# A helical minibinder against a Bordetella tetraphosphatase

The target was the symmetrical bis(5'-nucleosyl)-tetraphosphatase of *Bordetella parapertussis*: MKGSIWTIGDVQGCCAPLAELLAHPEIAGDTDSRFWFAGDLVNRGPQSLAVLRRIMAMGERCTAVLGNHDLHLLAAYAGVRKPSKSDTLDEVLQAPDAVDLIDWLRFRPLAHYEAGHLMVHAGVLAKWDVAKTLALAGEVEQALRGPNWRKALQKMYGNEPATWKDDHTGGKRMRVIINALTRIRLCTPSGHMEFATKVAPGAWPAGLVPWFDVPNRATRDVTVVFGHWSTLGLLMRPDVICLDTGCVWGGALSALRLHDRKLVQVKCKRFQDPNGD

The starting binder was a 65-residue helical protein: EIAEIFIYYYNKPYNPEIYQKYNEFALRYNELVQKPEGELTEEDKEFIKKYQEGFALWMKLREQR

Here is the predicted structure of the unmutated complex.
Amino acid sequence: MKGSIWTIGDVQGCCAPLAELLAHPEIAGDTDSRFWFAGDLVNRGPQSLAVLRRIMAMGERCTAVLGNHDLHLLAAYAGVRKPSKSDTLDEVLQAPDAVDLIDWLRFRPLAHYEAGHLMVHAGVLAKWDVAKTLALAGEVEQALRGPNWRKALQKMYGNEPATWKDDHTGGKRMRVIINALTRIRLCTPSGHMEFATKVAPGAWPAGLVPWFDVPNRATRDVTVVFGHWSTLGLLMRPDVICLDTGCVWGGALSALRLHDRKLVQVKCKRFQDPNGD
Amino acid sequence: EIAEIFIYYYNKPYNPEIYQKYNEFALRYNELVQKPEGELTEEDKEFIKKYQEGFALWMKLREQR
Repeated sequence: MKGSIWTIGDVQGCCAPLAELLAHPEIAGDTDSRFWFAGDLVNRGPQSLAVLRRIMAMGERCTAVLGNHDLHLLAAYAGVRKPSKSDTLDEVLQAPDAVDLIDWLRFRPLAHYEAGHLMVHAGVLAKWDVAKTLALAGEVEQALRGPNWRKALQKMYGNEPATWKDDHTGGKRMRVIINALTRIRLCTPSGHMEFATKVAPGAWPAGLVPWFDVPNRATRDVTVVFGHWSTLGLLMRPDVICLDTGCVWGGALSALRLHDRKLVQVKCKRFQDPNGD
Repeated sequence: EIAEIFIYYYNKPYNPEIYQKYNEFALRYNELVQKPEGELTEEDKEFIKKYQEGFALWMKLREQR
């Protein structure tokens, strides 16, 4: 029997909670365990460098998808975006091994499918089945792995287009793909992405739904595992799993064993105020 | 009730009350399965059984599509 897969929510530079989680007897006791990270390994928390080094050191035991904060680190390293006041990336940018960490990070996928589970950082558009999602993620992955990855990052920022069309090309196409996979939360029932709302489910604007409840979503027959959405928090539906339990904001860091949905959590202290993000 | 919630998610769109109830069941399930069997009440064992049956039903329905 292959080792269990433990999927872990947004670490965001919180290395002490990650170390505590990985030391949990259920996880540490399985020496064949594999780890999936739902993205946002870095930023906001105090130990982004230590997190990257630890996760990179897991080698073949680790699968990590890119989140929006991971892409922001790549953009900051490339000189494409200026760091904000809330960024905690300087340790990584100034590290003697920064080149190795950045190269490792930019080679991570934006989507991963295995054992009936599709992992992305944020979500998928309703028209995208698993094969389409992986193909579109692959277009971005090729750009980030190629020699012009810095130029590709210049084209990725912005909220528009907010809808998918198969005939999109160039930067518009990549931006829609990245925004869905790393930034989406709410959208219209027709799939028009919305990026301003950050409140809990009871306060969402009329006419918006979570991406996973758009009618006829093509990925309803698999389980989509994601993070990114701490105001949604833990969600363990048959067809979707959200594991962003807000560690950096004072919540918890969550690990879920995929085959039986056993949850392990560690409590986190608040490292930043979410309103400062 | 548990089985109905799993079937509800399979066939129904967004409903925040169902999300909350499912999360409550998932958290209770996870608390209980971490306990030694000798510490589980009969009510606890029945809850675990119903939860596992609901999840198994959802997996079976998914495979038939």

The site comprised target strands around Leu235–Arg237 and Arg261–Gln265, with neighboring loops bearing Asp213, Asp221 and Pro238. Binder helix 2 lay across the strands, while helices 1 and 3 met Pro238. Below, residues numbered above 65 are the target's, and the rest are the binder's. All structures and binding effects here were computed, and however plausible, none was measured.

## Helix 2 and the Met236–Pro238 patch

Y22W was predicted to be neutral and was not kept. Binder Tyr22 had rested against target Met236, Arg237 and Pro238. The tryptophan design could not be placed reliably, leaving its contacts unknown.

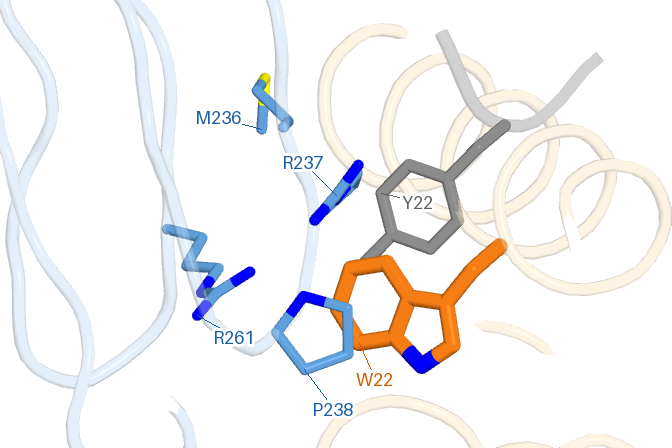
Y22W near target Met236, Arg237, Pro238 and Arg261, with the old side chain gray, the new one orange and target residues blue. Throughout, dashed lines are the polar contacts of just the one model drawn; the description keeps to bonds found in a majority of the models.

Y14L/Y22L increased predicted affinity and became the running best. Loop residue 14 went from touching Asp213 to grazing Arg220, and Leu22 retained only Pro238. The binder repositioned, bringing Tyr29 onto Met236 and Val33 onto Leu263. Smaller side chains may have allowed better seating, but neither edit was tested alone.

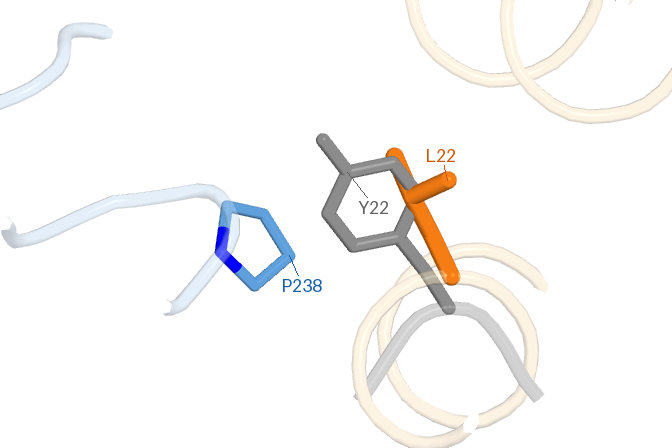
Y22L beside target Pro238, with the old binder overlaid on the new pose.

A26G was predicted to be beneficial and was carried forward. Ala26, in helix 2, had contacted Arg237, whereas glycine only brushed Met236. The binder moved again, losing those Tyr29 and Val33 contacts but gaining a hydrogen bond from Asn23 to the Met236 backbone. Glycine usually costs helix stability, but here it may have let the helix approach the strand.

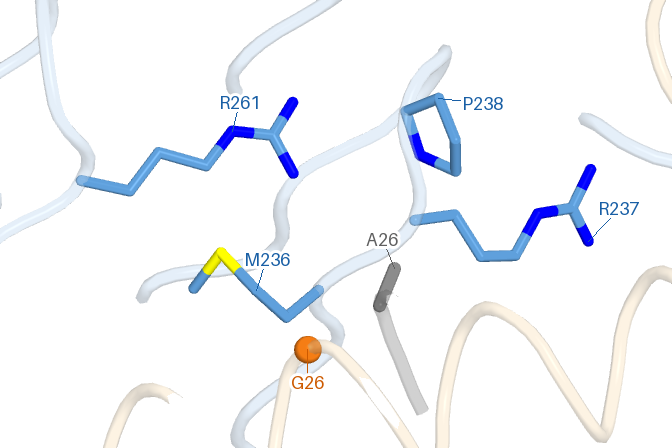
A26G with target Met236, Arg237, Pro238 and Arg261.

Predicted affinity rose again with F55M, which was kept. Phe55, in helix 3, had leaned on Arg261, and methionine reached Pro238 as well. Its flexible, nonpolar chain probably fitted between them better than a rigid ring.

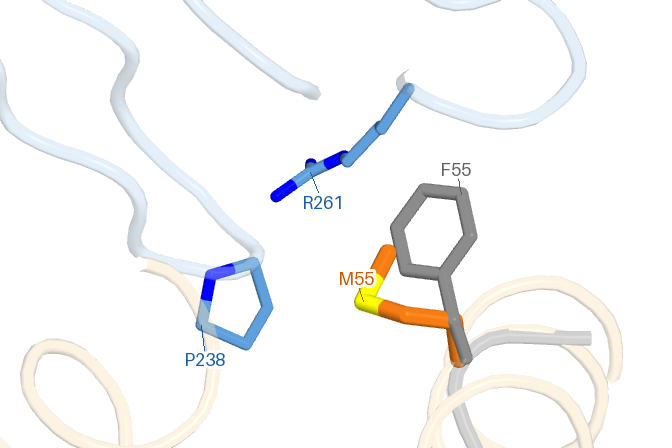
F55M with target Pro238 and Arg261.

L22A left predicted affinity essentially unchanged, so leucine stayed. Alanine only skimmed Met236 through Pro238, and Met55 moved from Pro238 to Asp260. Leucine's contact with the proline apparently contributed little.

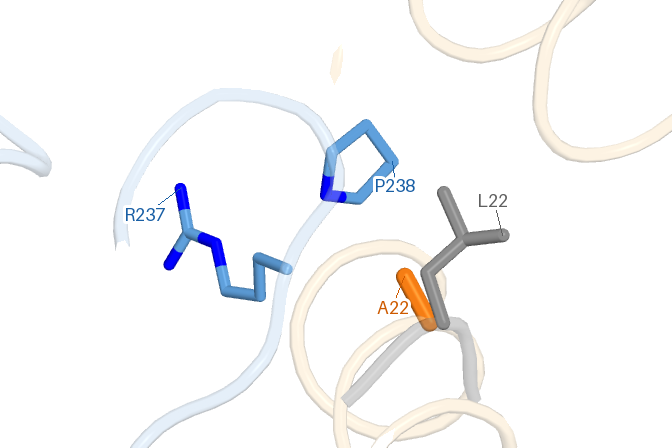
L22A beside target Arg237 and Pro238.

## The Asp260–Val264 stretch and its flanks

Y10F/Y51E was predicted to be deleterious and was dropped. Tyr10, in helix 1, had grazed Asp221, and Tyr51, in helix 3, had hydrogen-bonded to Arg261. Neither replacement held a lasting contact. Glutamate, despite its complementary charge, may have been too short to reach the arginine, though the edits were not separated.

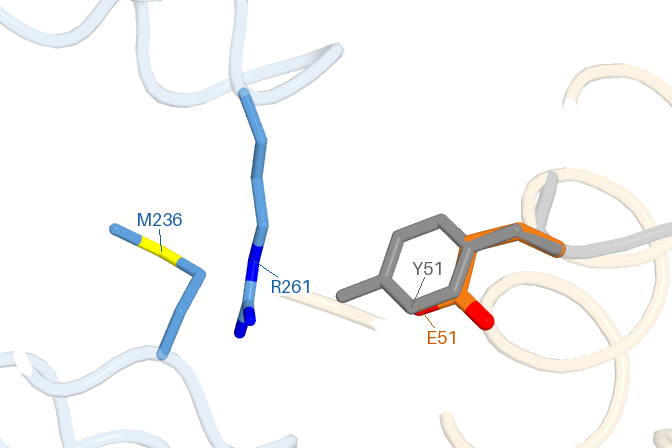
Y51E with target Met236 and Arg261.

Y29K/Q34E, both in helix 2, also lowered predicted affinity and was discarded. Lys29 preserved the hydrogen bond to the Asp260 backbone but lost the tyrosine's packing against Arg261. Residue 34 exchanged its Leu263 contact for a salt bridge with Lys262. The binder shifted, and Phe6 left Pro238. The new charge pair seemingly did not repay the losses.

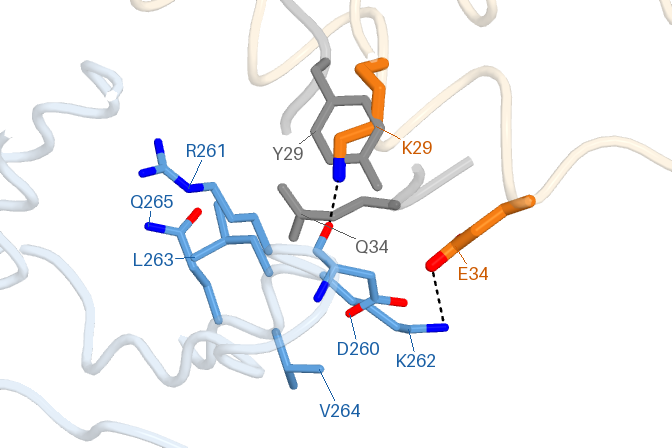
Y29K/Q34E along target Asp260 through Gln265.

With V33M/W58Y, predicted affinity increased, giving a new running best. Residue 33, in helix 2, kept its backbone hydrogen bond to Lys262. Residue 58, in helix 3, stayed on Pro238 but released Asp239. Nearby, Arg62 gained hydrogen bonds to the Asp221 and Val222 backbone, while Arg65 lost its Asp221 salt bridge. The smaller ring may have helped Arg62 settle, but the credit belonged to the pair.

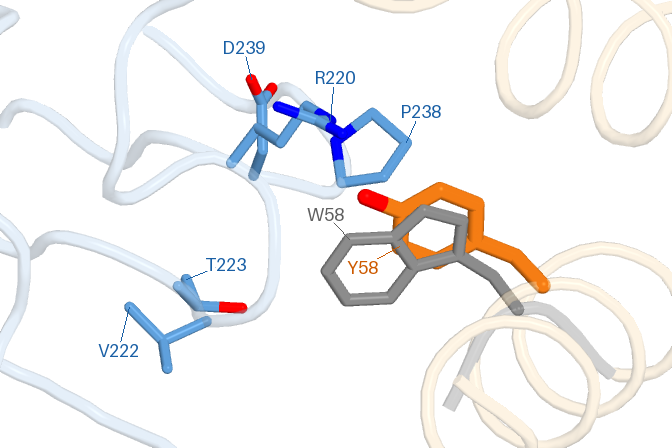
W58Y with target Arg220, Val222, Thr223, Pro238 and Asp239.

## Leu234 and the Asp221 loop

L27A sharply decreased predicted affinity and was rejected. Leu27, in helix 2, had covered Leu234, which alanine could not reach. Asn23 also lost its bond to the Met236 backbone, and Leu22 left Pro238. The leucine pairing probably both buried nonpolar surface and held the helix in register.

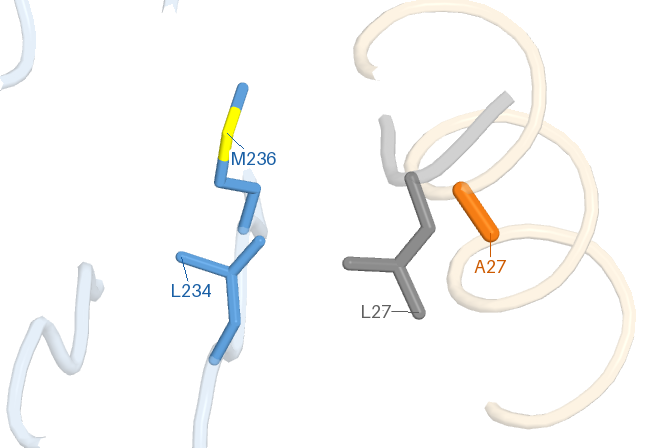
L27A with target Leu234 and Met236.

Y51R/R62H was predicted to be strongly deleterious and was not adopted. Tyr51 had been only lightly engaged, but Arg62, in helix 3, had lain against Asp221 and Val222, hydrogen-bonding to their backbone and to Thr223. The design gave no dependable pose. Histidine lacks arginine's reach, making that network a likely casualty, although Arg51 might also have repelled Arg261.

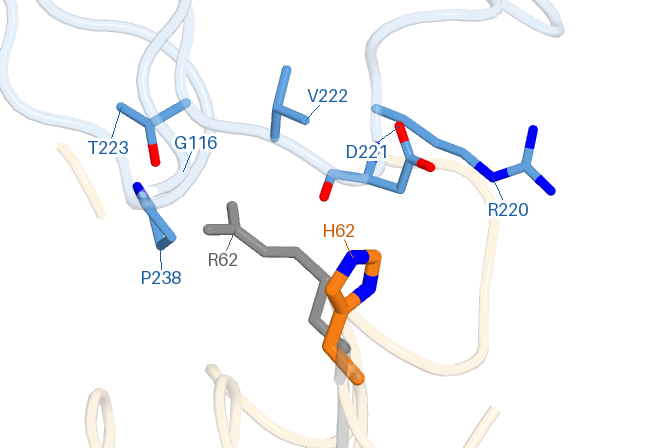
R62H, overlaid on the earlier pose, with target Gly116, Arg220 through Thr223 and Pro238.

L22R/L27M caused a large fall in predicted affinity and was set aside. Arg22 left Pro238 and formed a salt bridge with Asp213, but lay against the like-charged Arg237. Met27 failed to hold Leu234, and the binder was displaced. Losing Leu234 echoed L27A, though charge repulsion may have contributed.

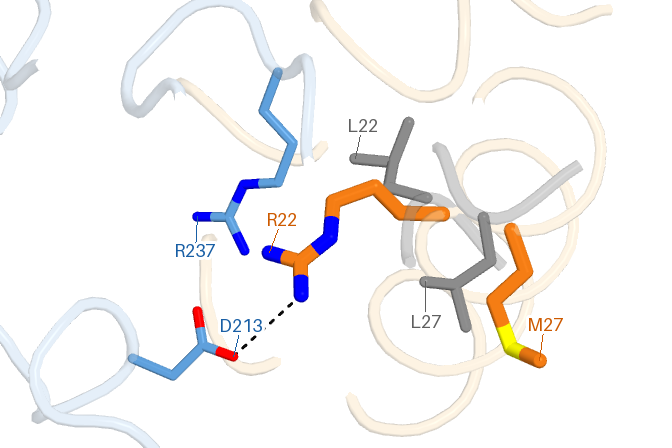
L22R/L27M with target Asp213 and Arg237, the old binder overlaid on the new pose.

## Around Arg237 and Pro238

Y58V was predicted to be neutral, and tyrosine remained. Valine lost Pro238, and Tyr9 lost its hydrogen bonds to Arg237 and Asp239. New bonds from Tyr51 to Arg261 and from Arg62 to the Pro238 backbone may have compensated.

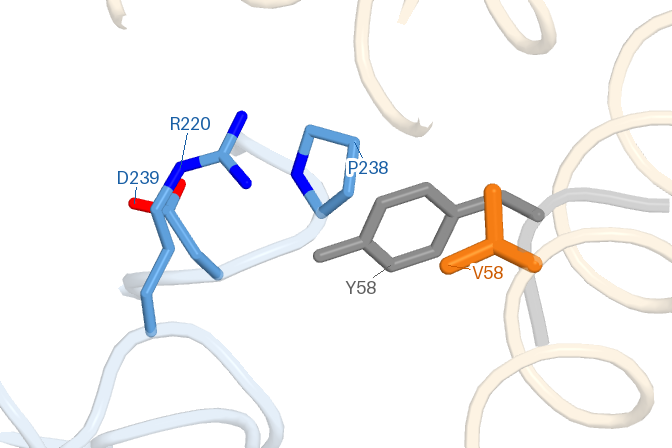
Y58V with target Arg220, Pro238 and Asp239.

Y9F/M59E made no appreciable difference to predicted affinity and was not retained. Phe9, in helix 1, still lay against Pro238 and Asp239, without the tyrosine's hydrogen bonds. Glu59, in helix 3, gave up methionine's glancing contacts. The Tyr9 hydroxyl therefore appeared dispensable.

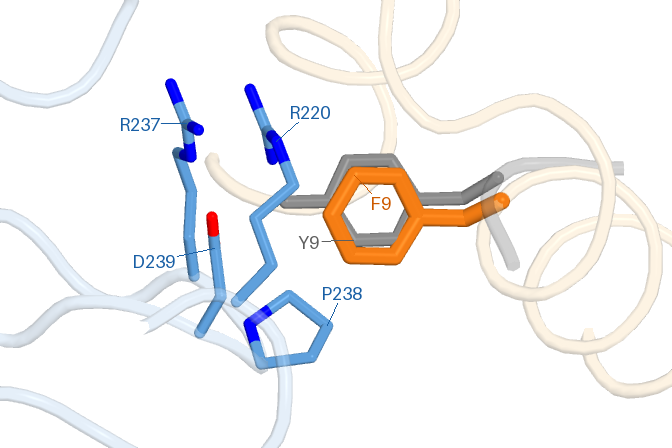
Y9F with target Arg220, Arg237, Pro238 and Asp239.

For N23V, predicted affinity decreased steeply, and the running best stood. Asn23 had nestled against Leu235 and Arg237 while hydrogen-bonding to the Met236 backbone. The valine design had no trustworthy placement. Valine's side chain cannot make that bond and suits helices poorly, either of which could explain the loss.

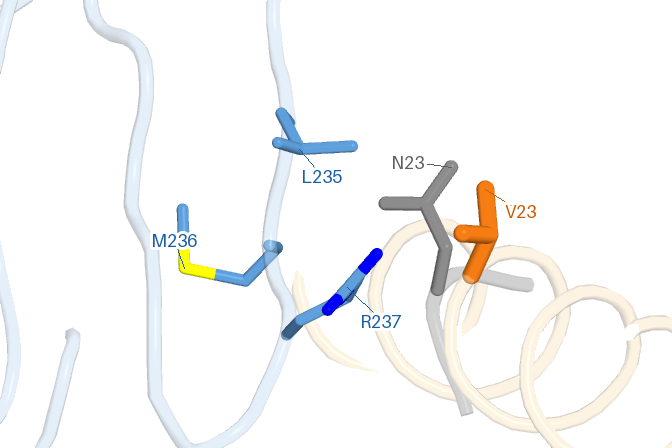
N23V, overlaid on the earlier pose, with target Leu235, Met236 and Arg237.

Y19R was predicted to be beneficial and joined the running best. Like the tyrosine, this helix 2 arginine lay against Asp213 and Arg237, but it added a salt bridge to Asp213. That attraction, gained with the packing preserved, presumably outweighed repulsion from Arg237.

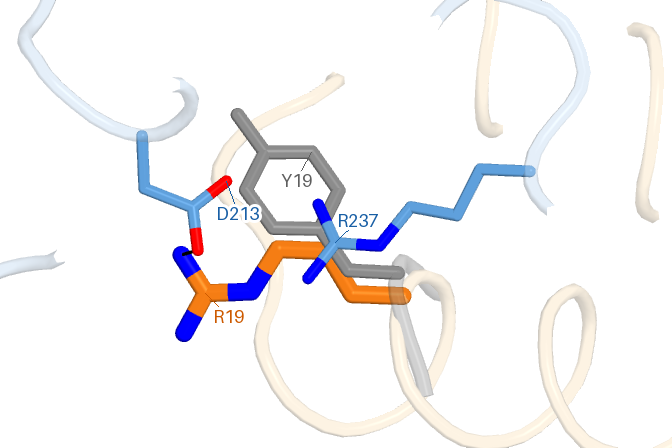
Y19R with target Asp213 and Arg237.

## The Leu263 edge

Q34Y decreased predicted affinity and was not kept. The tyrosine contacted Val264 instead of Leu263. As with glutamate here, the loss coincided with leaving Leu263, suggesting that this contact mattered.

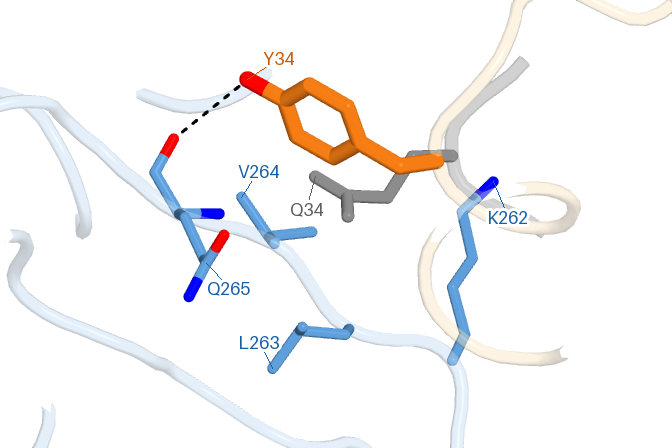
Q34Y with target Lys262, Leu263, Val264 and Gln265.

## The resulting interface

The best design overall carried Y14L/Y19R/Y22L/A26G/V33M/F55M/W58Y. Its predicted affinity was far above the start's, and its interface was modelled with confidence.

Its sequence was: EIAEIFIYYYNKPLNPEIRQKLNEFGLRYNELMQKPEGELTEEDKEFIKKYQEGMALYMKLREQR

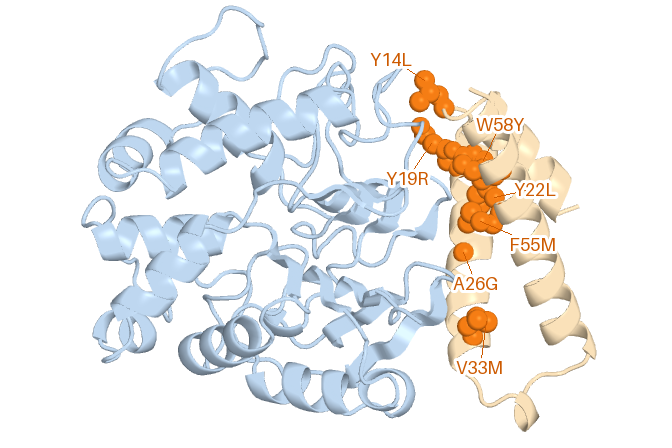
The final complex, with the target pale blue, the binder pale orange and side chains differing from the start as orange spheres.

The predictions favored a binder that paired hydrogen bonds to the target's backbone with well-fitted nonpolar contacts. The clearest needs were leucine at 27 against Leu234 and asparagine at 23 for the Met236 backbone. Arg62 at the Asp221 loop, Tyr29 against Arg261 and Gln34 at Leu263 also looked worth preserving, on less direct evidence. Asn30 bonded to the Arg261 backbone but was never varied.

The models also preferred glycine at 26, flexible methionine at 55 between Pro238 and Arg261, and arginine at 19 facing Asp213. Positions 9, 22 and 58 around Pro238 tolerated smaller nonpolar side chains. The predictions argued against shortening residue 27, removing the amide at 23, moving residue 34 off Leu263, and accepting a salt bridge at the expense of existing packing.